# A nanobody against the Death on curing protein

An arginine near the N-terminus of the Death on curing protein from Granulicella marks this site, beside a largely nonpolar helical surface and a short strand. Every structure and outcome here is a computational prediction, and none comes from an assay.

Target: MIWRFLTVENIIALQAEQIDLYGGSHGLRDFGLLESAVSRAKNKVNYEPDATVPQVAASLSWGLVKNHAFIDGNKRIGLVSLIVFLGANGYRSVKSPMEESAMVLRAAASEITEDEWTAWVERSVAPLA

Starting nanobody: QVQLVQSGGGLVQAGGSLRLSCAASVRIPSIYNMGWYRQAPGKQRELVADISSGFITYYADSGKGRFTISRDNAKNTVYLQMNRLKPEDTAVYYCHAVSLMAGGVEAWGQGTQVTVSS

A model of the two together, with the target as the first chain:
């Protein structure tokens, strides 16, 4: 498996796009928290050789939502980064935007666990056709 | 509804270069995968290159090292720069966009002929 990882610079660019499209405040609150969230994907692949693309994508997105590294749009970047990571690694989402938004809100509010988030992501993807 | 309008094809001598352009009718967010396919007479349509979010690229072996895909999100346009063209690159080239989210639109451009003479 050749993995395609998102960089800190990629995530910053995606956040800027979300602010431009849907409003909010630009800005990174904490670079170290962003770096930590982004590193989760590589770390999971390194320590868990059987990890699947949906599982690694879920770890990345969870970190981005929970670490809250940006001034604004942390939920949005968590979802967008999930979708972009999946696409780069050969998967698309099969869940509606409404369901995706509801689940990200639950993750942000600590209404679901990381394991529950991961299970939902695993059920939410199909191979790119 | 997304409509894709292509330009930039034509006839070129072997070793030459062309740049294909594909403009979308609406803003295309980074959650779309955009790319280029080609189809030579009697062959199946094959992927040439794609780009996600403007910075994650894939190239098929046939064009790797010679072709460069890029995306200008402000202009809703994707480009394919084709250098060192060979007669084997002769085909109709199709621009493609697909949403990475469920229920999203898939769209194809009208096709652009590229002919590389020896």

Numbering is sequential along each chain, not by an antibody scheme. Initially, the binder's CDR2 meets that arginine, target Arg4, and the helices. CDR1 hydrogen-bonds to target Glu17, and CDR3 pairs with the backbone of target Ser93.

## CDR2 on the helices

The first design carries S52I, replacing a serine that only grazes target Val84. Judged against the starting nanobody, the mutation confers greatly improved predicted binding. Ile52 packs against target Val84, Gly87 and Ala88, probably burying surface that serine leaves open. Binder Tyr58 also reaches target Arg4, although some CDR1 contacts lapse. This becomes the working design.

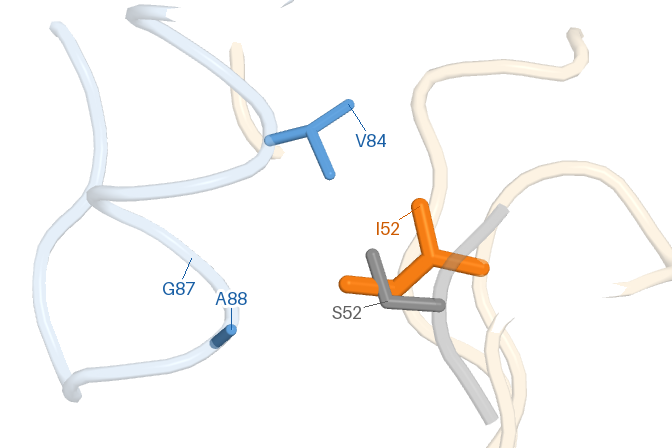
S52I with target Val84, Gly87 and Ala88, showing the old side chain in gray, the new in orange and target residues in blue. Each close-up shows one of several predicted models, with close polar atoms joined by dashes; a bond that most other predictions lack is treated as absent in the text.

F55I replaces a ring lying against target Ala13 and Leu14. The modelled interaction gains strength over the working design. Ile55 keeps both contacts and adds target Glu17, so the branched chain may fit better in this pose. The mutation is kept.

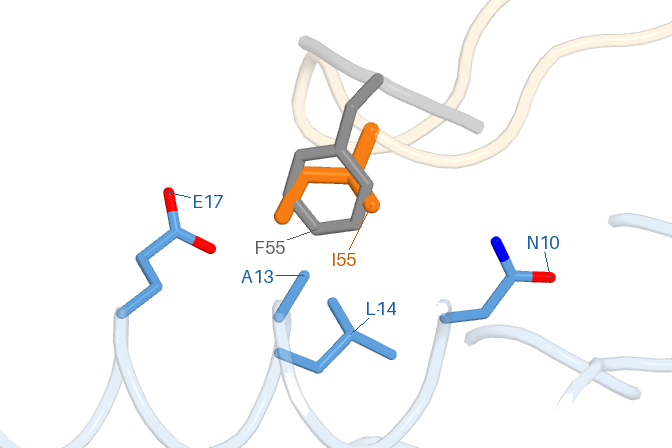
F55I with target Ala13, Leu14 and Glu17.

## CDR3 at the strand

L100M changes a leucine that touches target Gly87 and Leu128 and shares a backbone hydrogen bond with Ser93. With methionine, the binder is predicted to bind far less readily. The backbone bond survives, but the Leu128 contact goes. A more flexible chain may cost more to order, though the contacts hardly explain so large a drop. Leucine stays.

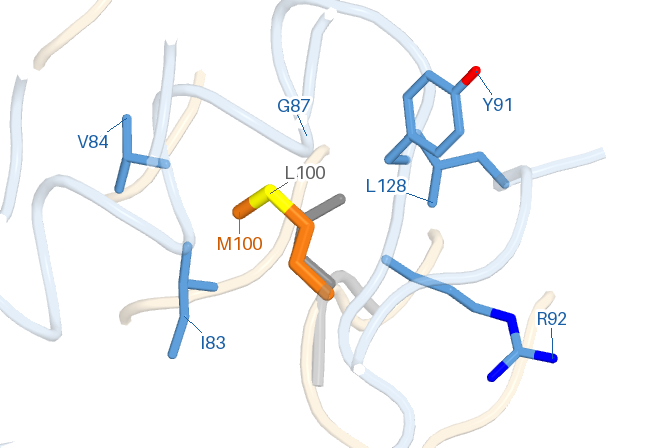
L100M with target Ile83, Gly87 and Leu128.

## CDR2 across the helices and Arg4

S53Y enlarges a serine that brushes target Leu14, Glu17 and Val84. Carrying it, the nanobody is expected to bind about as well as the working design. Tyr53 rests against target Leu14, Glu17 and Val80 and hydrogen-bonds to Gln18. The cost of shedding water may cancel these gains, and the mutation is not kept.

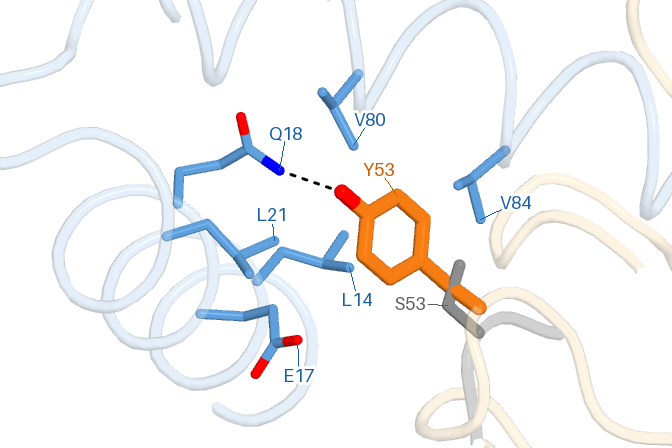
S53Y with target Leu14, Glu17, Gln18 and Val80.

D50W/I55V replaces an aspartate salt-bridged to target Arg4 and shortens the isoleucine on target Ala13, Leu14 and Glu17. Incorporating the pair is predicted to reduce affinity sharply. Trp50 meets target Ala88 but cannot form the bridge, and Val55 scarcely reaches the helix. The missing charge pair is a plausible cause, but this design cannot separate the mutations. Both are dropped.

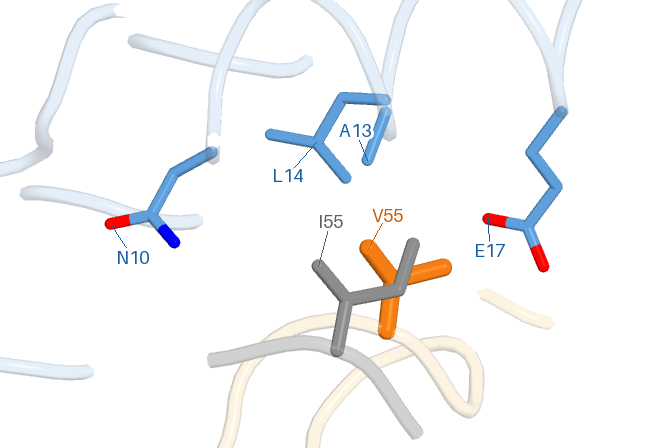
I55V with target Ala13, Leu14 and Glu17.

I55D/I56G changes that same isoleucine and its neighbor, which contacts target Leu6, Asn10, Leu14 and Val84. Against the working design, the pair confers greatly diminished computed binding. No reliable pose emerges, so the new contacts are unknown. Swapping two nonpolar side chains for a charge and a glycine probably strips away much of the packing. Neither is kept.

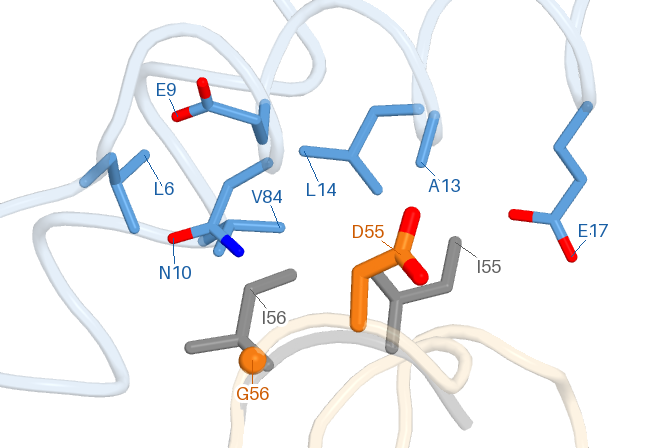
I55D/I56G laid onto the earlier pose, with target Leu6, Asn10, Ala13, Leu14 and Val84.

I52V trims one carbon from the isoleucine, which now sits on target Val84 and Ala88. The predicted interaction loses strength against the working design. Val52 touches the same residues but presumably fills the space less completely, so isoleucine stays.

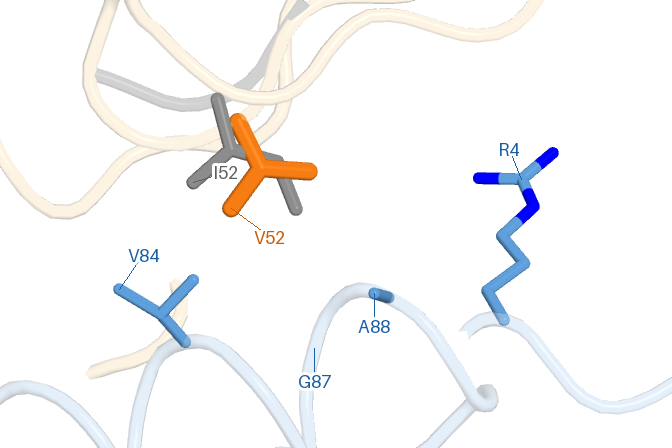
I52V with target Val84 and Ala88.

I52R puts a long, charged side chain at the same contact with target Val84 and Ala88. In the model, the binder now binds far less readily. The pose shifts, Arg52 keeps only Ala88, and binder Asp50 loses its bridge to target Arg4. A positive charge likely suits neither the nonpolar patch nor the nearby arginine. The mutation is dropped.

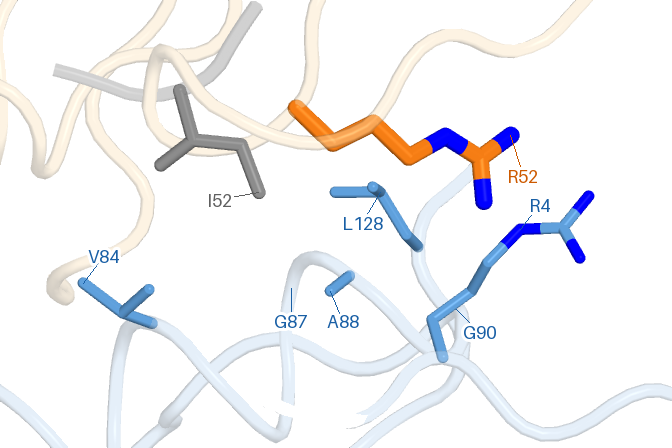
I52R with target Arg4, Val84 and Ala88.

## The strand and neighboring helices

L100P replaces the CDR3 leucine that contacts target Gly87, Leu128 and the Ser93 backbone. Carrying proline, the nanobody is predicted to be a stronger binder than the working design. Pro100 keeps the backbone bond and settles against target Ile83. Binder Ser30 and Asn33 gain hydrogen bonds to target Glu17 and the Gly87 backbone, respectively. Proline's ring may hold the loop in a useful shape, and it is carried forward.

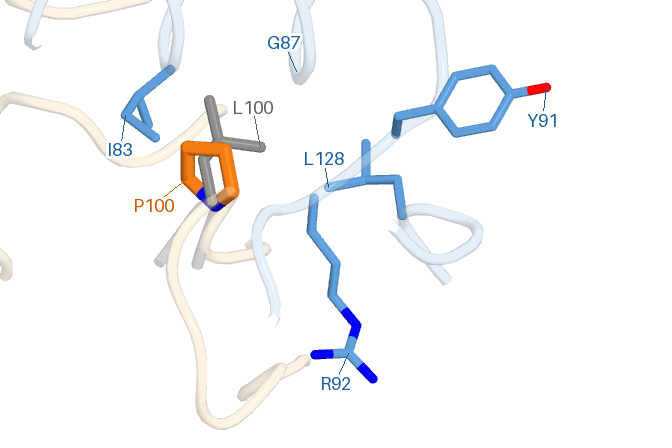
L100P with target Ile83, Gly87 and Leu128.

I55V, now alone, shortens the isoleucine resting on target Ala13 and Leu14. Incorporating it leaves computed affinity about the same. Val55 retains only Ala13, while binder Ser53 gains a possibly compensating hydrogen bond to target Glu17. This points to D50W as the likelier cause of the D50W/I55V loss, though the background differs. Isoleucine stays.

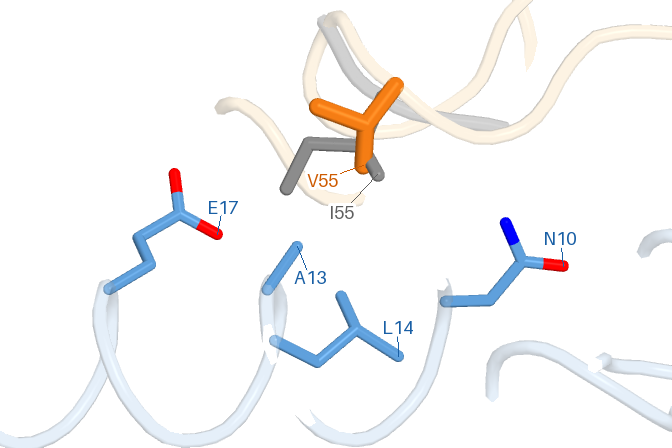
I55V with target Ala13, Leu14 and Glu17.

I55F/P100D restores the ring beside target Ala13 and Leu14 and replaces the proline contacting target Ile83 and Ser93. Judged against the working design, the pair confers improved predicted binding. Phe55 keeps isoleucine's partners, while Asp100 merely skims target Pro97. The pose shifts: CDR3 loses its bonds to the strand, and binder Ile31, Tyr32 and Asn33 pack against target Val80, Ile83 and Gly87. CDR1 may be making up for CDR3, but neither mutation can be credited alone. Both are kept.

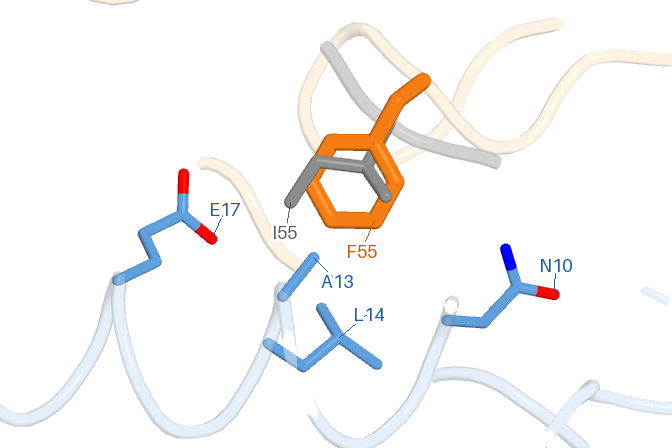
I55F with target Ala13, Leu14 and Glu17.

## Around the target's arginines

Y58F removes the hydroxyl from the CDR2 tyrosine lying against target Arg4. The modelled interaction loses a great deal of strength against the working design. The binder cannot be placed with confidence, so contacts offer no explanation. Tyrosine stays.

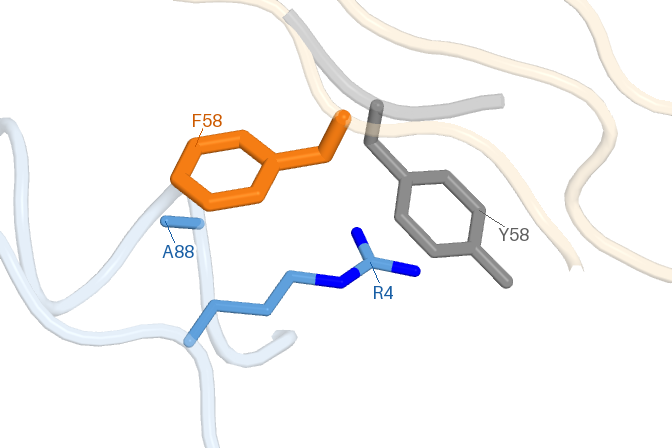
Y58F with target Arg4 and Ala88.

V105Y enlarges a CDR3 valine in marginal contact with target Arg92. With tyrosine, the binder is expected to bind much as before. Tyr105 also only grazes Arg92, suggesting a peripheral position. The mutation is not kept.

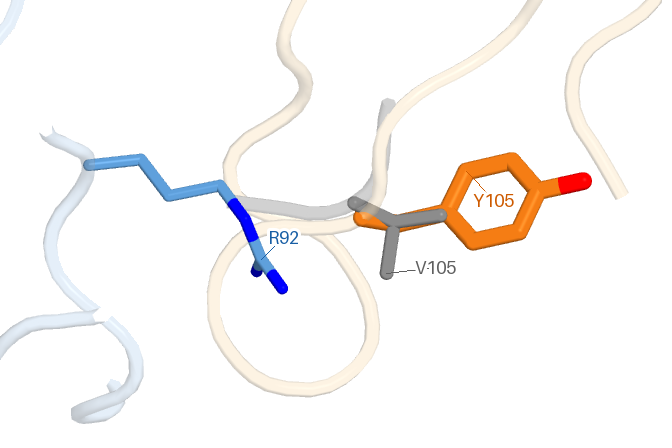
V105Y with target Arg92.

D50S removes the carboxylate paired with target Arg4. Carrying it, the nanobody is predicted to be a far weaker binder than the working design. No dependable pose is found. Designs with small serine and bulky tryptophan here both fare badly, which suggests that the charge is what matters. Aspartate stays.

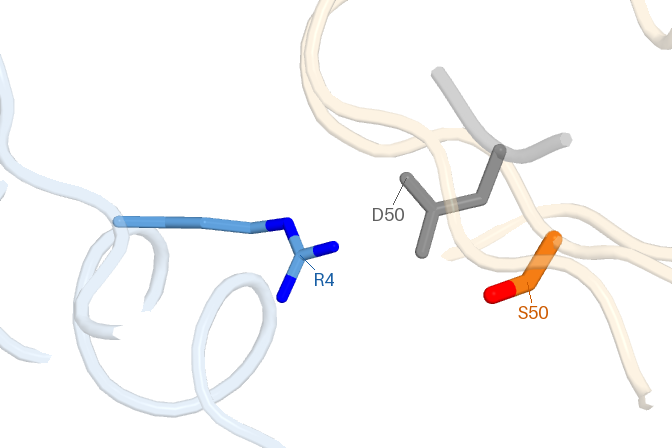
D50S with target Arg4.

## Across the three CDRs

Y32W/Y58F/D100P changes the tyrosines on target Ile83 and Arg4, respectively, and the aspartate near target Pro97. Incorporating all three is predicted to boost affinity. The pose shifts, and Trp32 makes no steady target contact, while Phe58 lies against target Arg4 and Ala88. Pro100 returns to target Ile83, and both it and binder Ala102 bond to the target's Ser93 backbone. Renewed strand pairing may explain the gain, but no mutation is isolated. Y58F, very costly alone, seems to depend on its context. All three are kept.

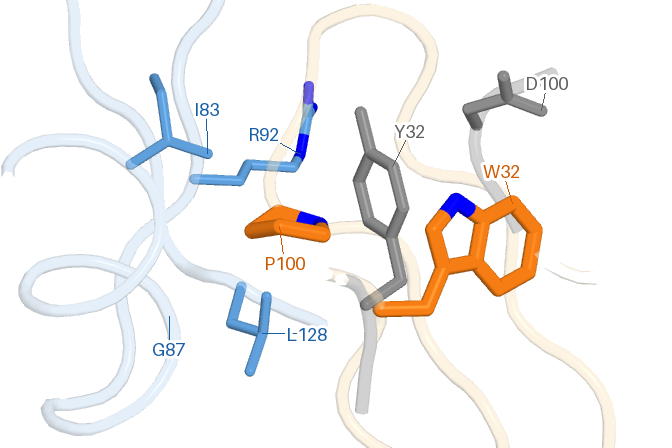
D100P and Y32W, with the old binder laid onto the new pose, beside target Ile83, Gly87, Arg92 and Leu128.

## The whole interface

This last design is the best overall, with far better predicted binding than the start and a confidently modelled interface. It differs from the start by Y32W/S52I/Y58F/L100P.

Final nanobody: QVQLVQSGGGLVQAGGSLRLSCAASVRIPSIWNMGWYRQAPGKQRELVADIISGFITFYADSGKGRFTISRDNAKNTVYLQMNRLKPEDTAVYYCHAVSPMAGGVEAWGQGTQVTVSS

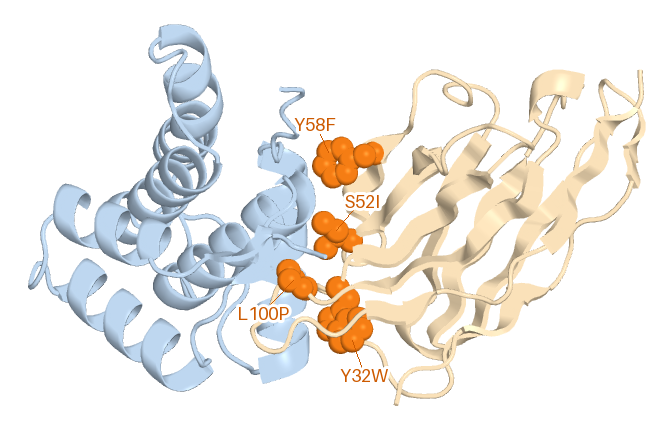
The final complex, with the target pale blue, the binder pale orange and side chains that differ from the start as orange spheres.

The predictions favor a nonpolar CDR2 anchored by a charge pair, binder Asp50 with target Arg4. Binder position 52 does best with isoleucine against target Val84 and Ala88. Positions 55 and 56 suit hydrophobic side chains over target Leu6, Ala13 and Leu14, with some freedom of shape at 55. An aromatic ring at 58 lies against target Arg4, and whether it can spare its hydroxyl depends on the other mutations.

In the favored pose, binder Pro100 and Ala102 pair with target Ser93, while binder Ser30 and Ser53 hydrogen-bond to target Glu17. Extra bulk at binder 53 or 105 brings no predicted gain. The predictions disfavor losing the acid at 50, shrinking 52 or giving it a positive charge, removing the hydrophobic pair at 55 and 56, and placing methionine at 100.